# Fitting a nanobody to the surface of TsaE

The surface covered by this nanobody is a patchwork of loops and short helices, where leucine, isoleucine and phenylalanine side chains lie among charged residues and exposed backbone. It belongs to TsaE, a bacterial tRNA threonylcarbamoyladenosine biosynthesis protein.

Target sequence: MKLIARSLDDTQLIAKEIASFIIQNQKFLVFYLEGNLGTGKTTLVRKILQNLGWNLPVKSPTFSILEEYNVGNLEIYHADLYRLNNPNDFEMLGFEPNFSKRGVLFIEWPQILRGFDKVTEVSISIQIQNKDRIFEFASEDKEFLSSINRINI

Starting nanobody: QVQLVESGGGSVQAGGSLRLSCAASGSTSDIRSYGWFRQAPGKEREGVAALNKRLGTAYYADSVKGRFTVSLDNAKNTVYLQMNSLKPEDTALYYCAALVATPGGGGRVRLRIYWGQGTQVTVSA

Structure prediction before any mutation:
């Protein structure tokens, strides 16, 4: 499913709908974020977190590999595997998500970090064309796709 | 506890082919995905290919799409990287990696990446 965002307001509408889906969903959700540097992957995550109620700064996880947020009882992880070039750094993170409980994992540059069992997976690809941002969404979760299809932009 | 041993590296002229192998041993049933990474001298290690074990879905870096193919022999716990149409810029130390997921207690999952020692690929002009 494809959407064209022609402004930051369009990106904000996409982020708001994804946040609404997260709020209403009781499963663990994994969002794979793909696209070249500067296409807006981290900006989308920031806007989603803001719509979930996170009002503090959102750090890019490009150097830290993993950032964690708690909004109420919702555990949120934000990973960026672009710089996964030091094999020991990943093991020192202590990354132990609970896929049987409600939670969210955003993964920029997913590489090897894929294929989790018993979670809802969503792929989001962002490309720039003529100053517009082309969002492509893929998921086996029909409810997610229905939510995105309701966005009027 | 997973061990990974790469083999099949060597020297080849541009346009040539090589097949890398990565034999996994130990707790291989906990492996969720395999990856191939490479590191050229003076550069950062970069992801080349990944394979979801359960679904068989493969992912490739843009620089190798159409030239490299990752595959898995699940019975032998061996992952392969077929490298065709090799270029001098493919010269690097190639590493196999495995993503392992084990129970961490209370419904949590412990995620770890195991790495091999690497095998050298050298492509001459």
């Amino acid at each position: 499913m494809k959407l064209i965002a022609r402004s930051l307001d369009d990106t904000q509408l996409i982020a708001k709908e994804i946040a609404s889906f997260i709020i209403q969903n009781q499963k663990f959700l994994v969002f794979y974020l793909e696209g070249n540097l500067g296409t807006g992957k981290t900006t989308l995550v920031r806007k989603i977190l803001q719509n979930l109620g996170w009002n503090l700064p959102v750090k890019s996880p490009t150097f830290s590999i993993l950032e964690e947020y708690n909004v109420g009882n919702l555990e949120i992880y934000h990973a960026d595997l672009y710089r996964l070039n030091n094999p020991n750094d990943f093991e020192m993170l202590g990354f132990e998500p609970n896929f049987s409980k409600r939670g969210v994992l955003f993964i920029e540059w997913p590489q090897i970090l894929r294929g989790f069992d018993k979670v809802t997976e969503v792929s989001i690809s962002i490309q720039i064309q003529n100053k517009d941002r082309i969002f492509e969404f893929a998921s086996e979760d029909k409810e997610f796709l229905s939510s995105i299809n309701r966005i009027n932009i | 506890q997973v061990q990974l041993v790469e083999s099949g590296g060597g020297s080849v002229q541009a346009g040539g082919s090589l097949r890398l192998s990565c034999a996994a041993s130990g707790s291989t049933s906990d492996i969720r995905s395999y990856g191939w990474f490479r590191q050229a001298p003076g550069k950062e290690r970069e992801g080349v290919a990944a394979l979801n074990k359960r679904l068989g879905t493969a992912y490739y870096a843009d620089s190798v799409k159409g030239r490299f193919t990752v595959s898995l022999d699940n019975a032998k716990n061996t992952v392969y990287l077929q490298m065709n149409s090799l270029k001098p810029e493919d010269t690097a130390l190639y590493y196999c990696a495995a993503l392992v997921a084990t129970p961490g207690g209370g419904g949590r999952v412990r995620l770890r990446i195991y790495w091999g020692q690497g095998t050298q690929v050298t492509v001459s002009a």

At the start, the binder's CDR3 loop ran along target residues Phe95 to Phe99, while parts of CDR1, CDR3 and the framework met at target Ile112. In each round, a script mutated the best design so far, called the template. All structures and effects described here are model predictions, and none was tested experimentally.

## Round 1

Mutating arginine 108 to glycine and valine 109 to phenylalanine ranked far worse. Binder Arg108 had formed a salt bridge with target Glu75 and lain along Glu96 to Asn98, while binder Val109 rested against target Phe99. The variant could not be placed reliably, so lost arginine contacts and added bulk were only possible causes.

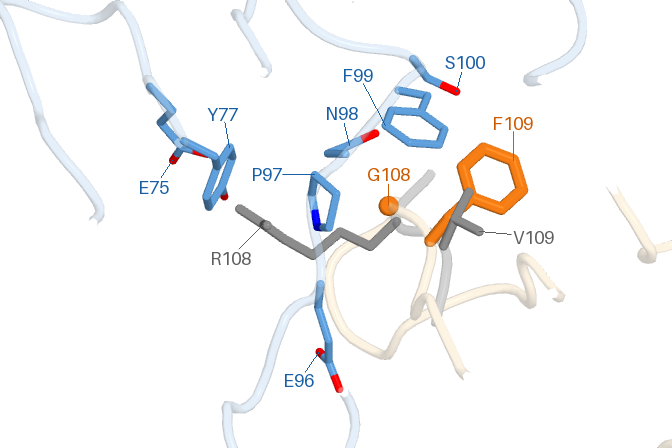
Arginine 108 to glycine and valine 109 to phenylalanine near target Glu75 and Glu96 to Ser100, with old side chains gray, new ones orange and target residues blue. These views use one predicted model apiece and draw its polar contacts as dashes; a bond that most other predictions lack is treated as absent in the text.

## Round 2

With serine 33 to phenylalanine and glycine 35 to isoleucine, predicted affinity was much lower. Both small CDR1 residues had sat by target Ile112, the serine hydrogen bonding to its backbone. No dependable binding geometry emerged, perhaps because the larger side chains lacked room.

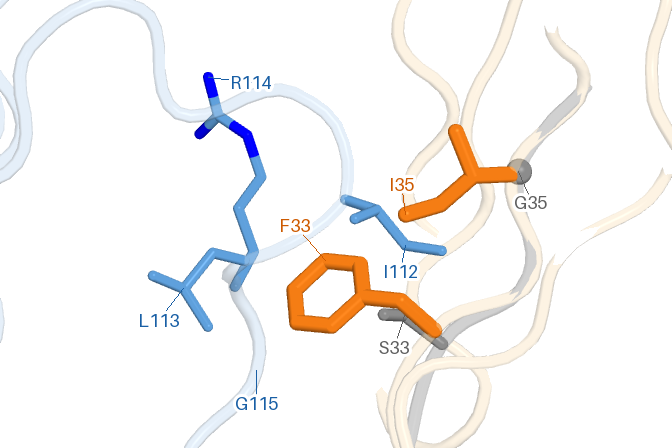
Serine 33 to phenylalanine and glycine 35 to isoleucine, overlaid on the template's pose beside target Ile112 to Gly115.

## Round 3

Tyrosine 34 to phenylalanine, arginine 54 to lysine and glycine 107 to aspartate together ranked worse. Binder Arg54 had paired with target Asp117, whereas the other two only grazed TsaE. The variant's placement was uncertain, leaving the cause unresolved.

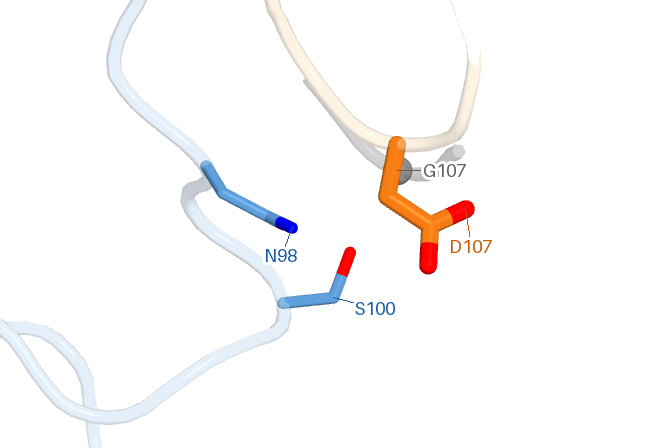
Glycine 107 to aspartate beside target Asn98 and Ser100.

## Round 4

Serine 33 to tyrosine, arginine 108 to lysine and valine 109 to alanine gave a design far inferior by the score, with no trustworthy pose. Lysine kept the charge but may not have reproduced arginine's bonds to target Glu75 and Glu96, and tyrosine may have crowded target Ile112.

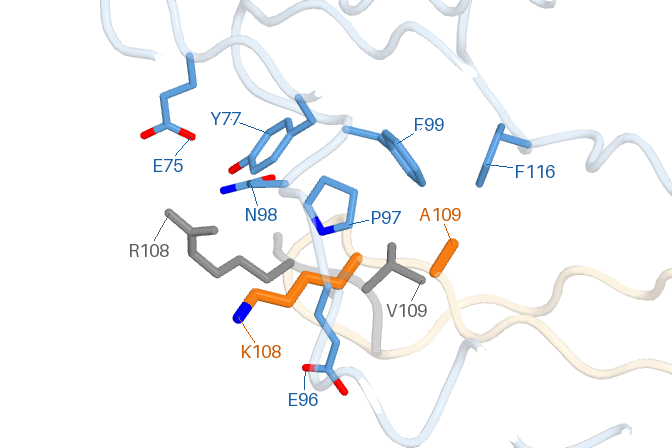
Arginine 108 to lysine and valine 109 to alanine near target Glu75 and Glu96 to Phe99.

## Round 5

Leucine 99 to phenylalanine, valine 109 to methionine and leucine 111 to isoleucine were predicted to stabilize the complex, and this design became the template. Binder Phe99 still met target Ile112 and Leu113 but also reached Leu84. Binder Met109 preserved the backbone hydrogen bond to target Pro97, while binder Ile111 added one to target Phe95 and packed against Leu113.

The pose also shifted, and binder Arg32 traded its salt bridge with target Asp117 for contacts with Leu113, Gly115 and Phe116. A better hydrophobic fit was plausible, though no single mutation could be credited.

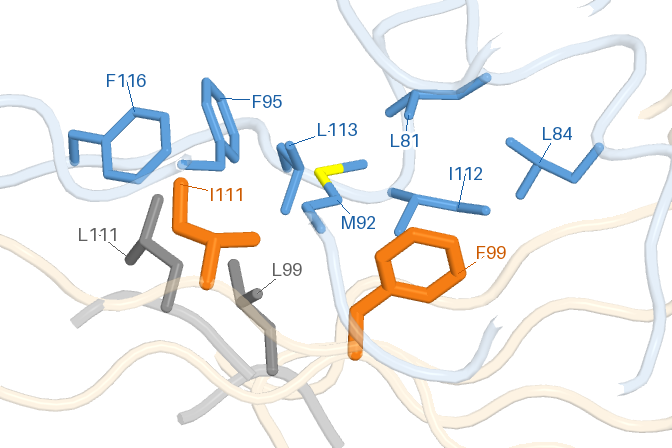
Leucine 111 to isoleucine and leucine 99 to phenylalanine among target Leu84, Phe95, Ile112 and Leu113.

## Round 6

Phenylalanine 99 to leucine, glycine 107 to serine and methionine 109 to leucine ranked far worse. The binder lost the ring that had reached target Leu84, along with a glycine whose backbone had bonded to target Phe99. Either might have mattered, but the new complex was too uncertain to tell.

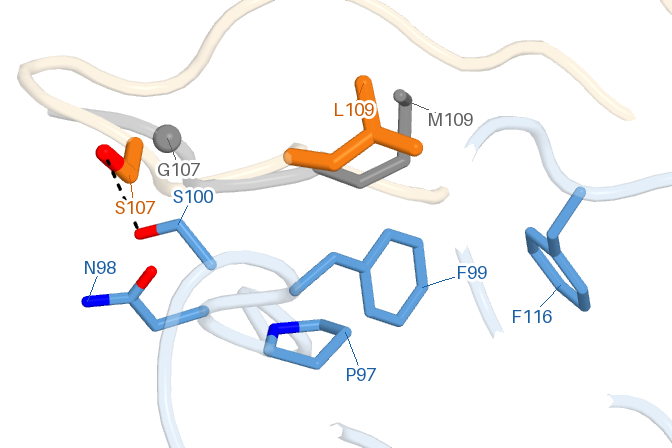
Methionine 109 to leucine and glycine 107 to serine near target Pro97 to Ser100.

## Round 7

Glycine 107 to leucine and arginine 112 to histidine were predicted to destabilize the complex greatly, and no clear pose resulted. Binder Arg112 had only brushed target Glu91. Suspicion therefore fell more on losing glycine, whose flexibility may have enabled the backbone bond to target Phe99.

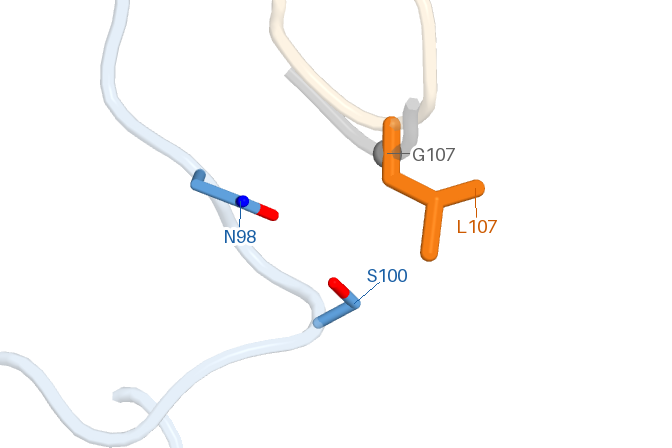
Glycine 107 to leucine beside target Asn98 and Ser100.

## Round 8

After serine 33 to glutamate and arginine 108 to proline, predicted affinity was much lower. The original residues had hydrogen bonded to the target backbone at Ile112 and Glu96, respectively. Glutamate may have brought charge too near a hydrophobic patch, and proline may have distorted CDR3, but no reliable structure was available to check.

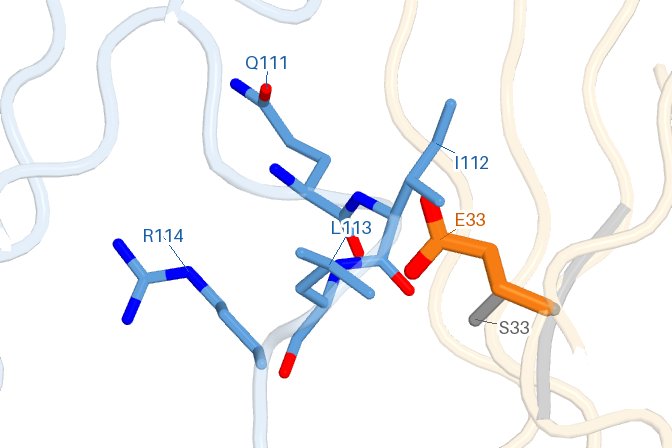
Serine 33 to glutamate, overlaid on the template's pose beside target Gln111 to Arg114.

## Round 9

Serine 33 to lysine with methionine 109 to tryptophan was far inferior by the score. Larger side chains replaced residues that had already nestled against target Ile112 and Phe99. Crowding was a reasonable guess, although the variant's position remained unclear.

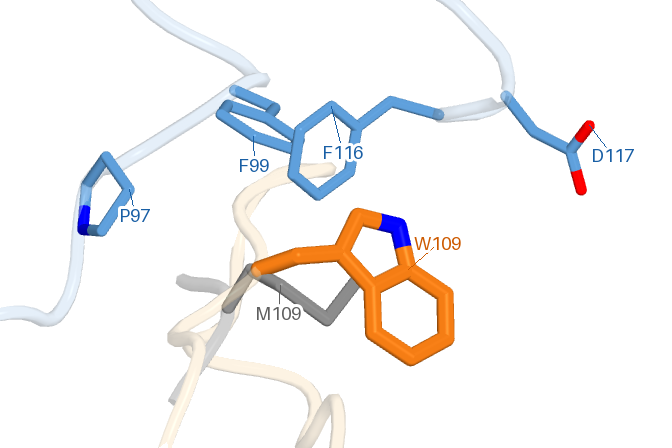
Methionine 109 to tryptophan, overlaid on the template's pose near target Pro97, Phe99 and Phe116.

## Round 10

Arginine 32 to lysine with tyrosine 59 to aspartate was superior by the score, and both were carried forward. Binder Lys32 retained contact with target Leu113 and the Gly115 backbone, though not Phe116. In CDR2, Asp59 stayed against target Gln111 and gained a hydrogen bond to Trp109, whose ring NH suits a carboxylate partner.

Binder Ala50 and Ala61 also settled against target Trp109 and Tyr82, respectively. These gains may have outweighed some lost CDR3 packing.

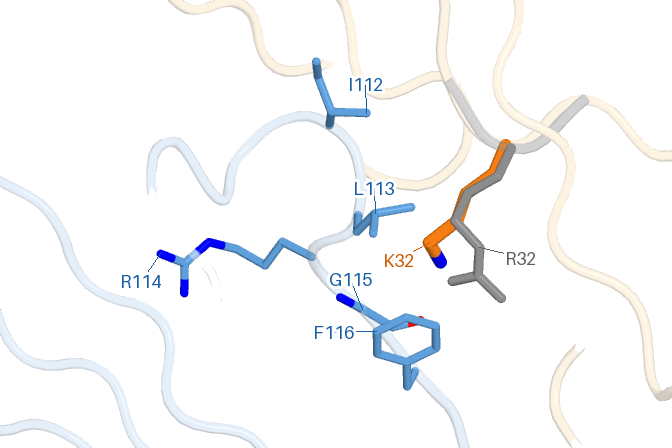
Arginine 32 to lysine beside target Ile112 to Phe116.

## Round 11

Phenylalanine 99 to leucine, arginine 112 to methionine and isoleucine 113 to leucine ranked far worse. Binder Met112 found target Met92 and Gly94, and binder Leu113 found target Leu81 and Leu93. However, positions 99 and 113 both left target Leu84, and the latter also left Phe90. The new contacts apparently could not compensate.

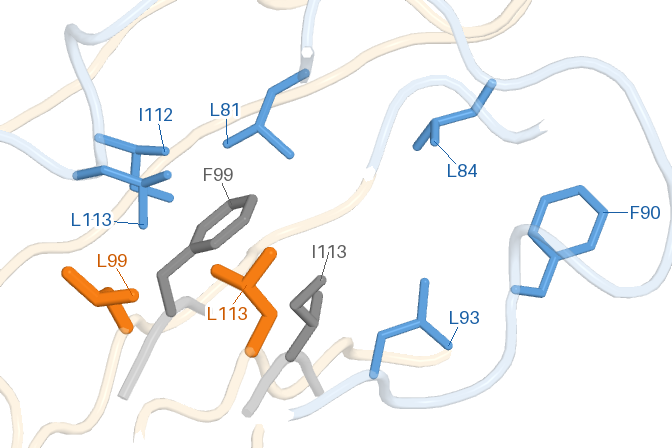
Isoleucine 113 to leucine and phenylalanine 99 to leucine among target Leu81, Leu84, Phe90 and Leu93.

## Round 12

Leucine 55 to phenylalanine and phenylalanine 99 to tyrosine were predicted to destabilize the complex strongly. Binder Phe55 kept target Arg114 and added Gly115, but binder Tyr99 exchanged target Leu84 for Leu81 and Leu113. Its hydroxyl may have been poorly suited to these nonpolar surroundings. Binder Ile111 and Ile113 also lost target Phe90.

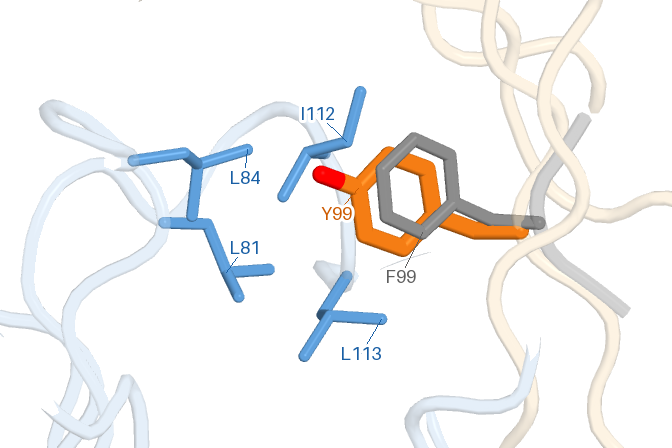
Phenylalanine 99 to tyrosine among target Leu81, Leu84, Ile112 and Leu113.

## Round 13

With phenylalanine 99 to leucine and arginine 108 to lysine, predicted affinity was much lower. Lysine preserved the contact with target Asn98, but leucine again fell short of Leu84. Several CDR2 contacts disappeared and binder Asp59 approached the like-charged target Glu34, suggesting a wider disturbance.

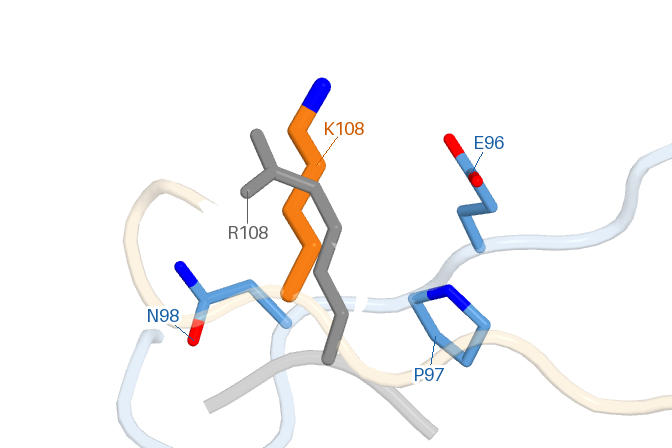
Arginine 108 to lysine beside target Glu96, Pro97 and Asn98.

## Round 14

Arginine 54 to methionine and phenylalanine 99 to tyrosine ranked worse. Binder Arg54 had made a salt bridge with target Asp117 and a hydrogen bond to the Gly115 backbone, whereas uncharged methionine found no lasting partner. Tyrosine again missed target Leu84, so either mutation could have contributed.

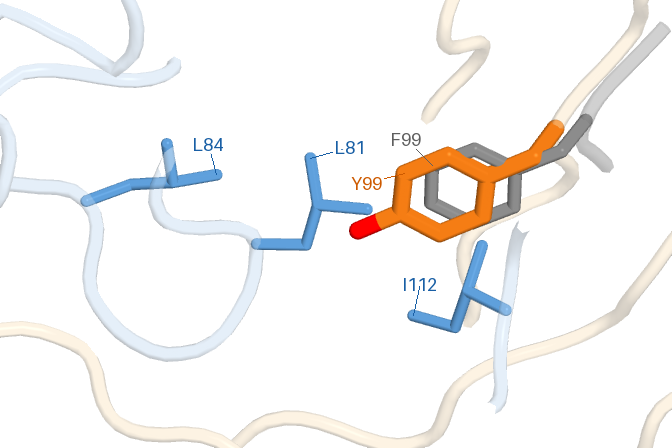
Phenylalanine 99 to tyrosine near target Leu81, Leu84 and Ile112.

## Round 15

With serine 33 to glycine and alanine 101 to threonine, predicted affinity was higher, and the pair joined the template. Binder Gly33 gave up serine's hydrogen bond to target Ile112. Binder Thr101 merely skimmed target Leu113 and Phe116, where alanine had made no stable contact.

These local changes explained little. The benefit may have come from closer packing elsewhere: binder Lys32, Phe37 and Phe99 gained target Phe116, Ile112 and Leu81, respectively, although binder Asp59 lost its bond to target Trp109.

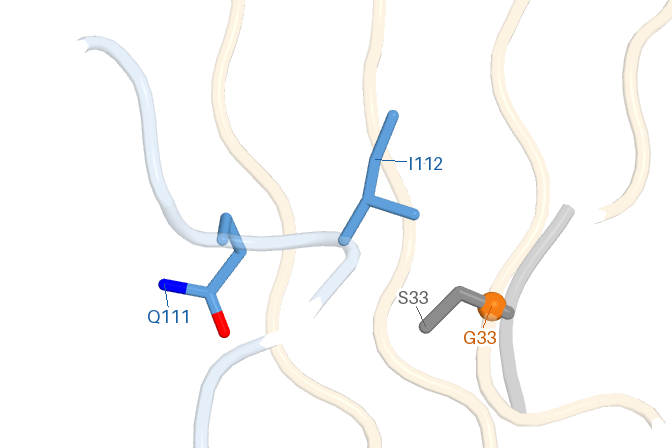
Serine 33 to glycine beside target Gln111 and Ile112.

## Round 16

Glycine 35 to tryptophan with leucine 51 to methionine was far inferior by the score. Both original residues had lightly touched target Ile112, and the variant had no convincing placement. As in round 2, enlarging position 35 may have filled space the target needed.

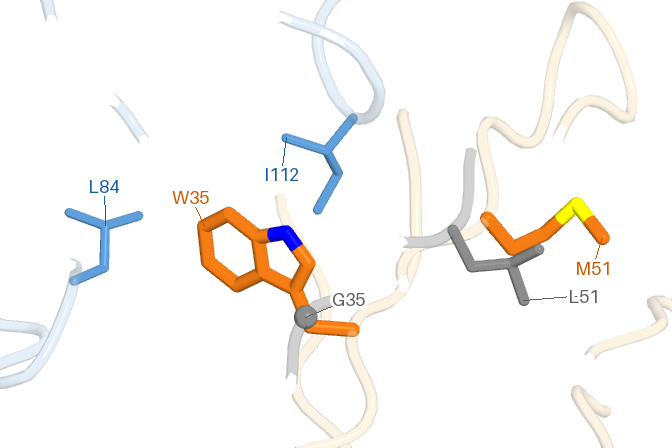
Glycine 35 to tryptophan and leucine 51 to methionine near target Leu84 and Ile112.

## Round 17

Tyrosine 34 to threonine, asparagine 52 to aspartate and arginine 108 to lysine ranked far worse. Binder Asn52 had hydrogen bonded to the target backbone at Gln111 and Arg114. Aspartate lost those bonds, plausibly because it lacks asparagine's amide donor. Binder Lys108 also lacked the bond to target Glu96, while position 34 remained peripheral.

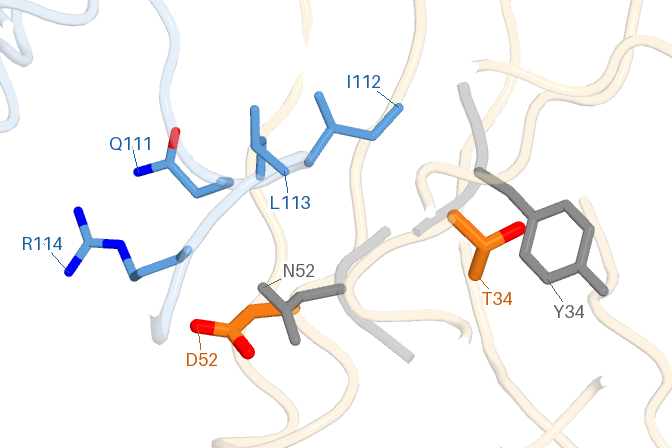
Asparagine 52 to aspartate and tyrosine 34 to threonine beside target Gln111 to Arg114.

## Round 18

Phenylalanine 99 to lysine and isoleucine 113 to arginine were predicted to destabilize the complex severely. Between them, the original residues had covered target Leu81, Leu84, Phe90, Ile112 and Leu113. Burying positive charges there was probably costly, though the modelled arrangement was too doubtful to confirm it.

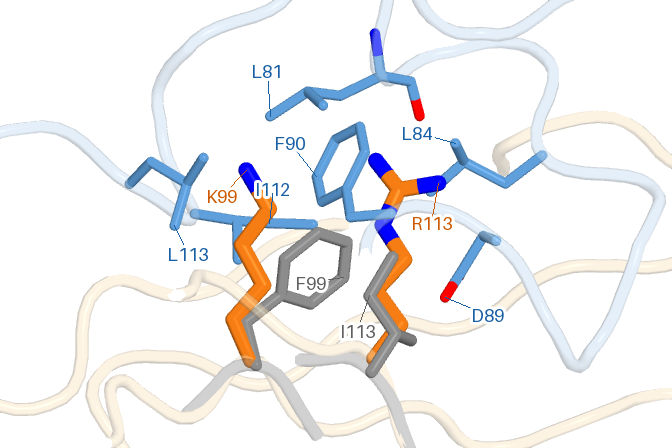
Phenylalanine 99 to lysine and isoleucine 113 to arginine, overlaid on the template's pose near target Leu81, Leu84, Phe90 and Ile112.

## What TsaE wants from a binder

The best design came from round 15 and combined Lys32, Gly33, Asp59, Phe99, Thr101, Met109 and Ile111. It ranked far better than the start, with a confidently predicted interface.

Final sequence: QVQLVESGGGSVQAGGSLRLSCAASGSTSDIKGYGWFRQAPGKEREGVAALNKRLGTADYADSVKGRFTVSLDNAKNTVYLQMNSLKPEDTALYYCAAFVTTPGGGGRMRIRIYWGQGTQVTVSA

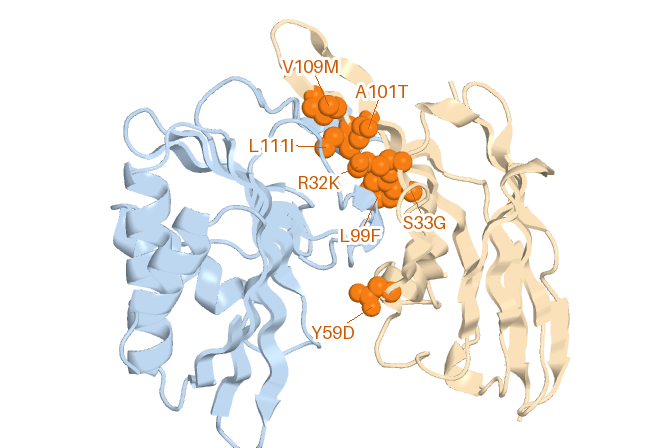
The final complex, with TsaE pale blue, the nanobody pale orange and side chains that differ from the start as orange spheres.

The predictions favored a hydrophobic center: binder Phe37, Phe99, Ile111 and Ile113 over the target patch around Leu84, Phe90, Phe95, Ile112 and Leu113. Every variant that replaced binder Phe99 with leucine, tyrosine or lysine ranked worse. Beside target Ile112, the favored design had glycines at binder positions 33 and 35.

Around that center, the predictions favored hydrogen bonds to the target's backbone. Binder Gly107 and Met109 supplied these through their own backbones, while Lys32, Asn52, Arg54 and Arg108 offered donor side chains. Binder Arg110 added a salt bridge to target Glu96.

Because mutations always came in groups, these preferences remain inferences. They argue against bulk at binder positions 33, 35 and 107, polar or charged groups in the hydrophobic center, and giving up the amide at 52 or the arginines at 54 and 108.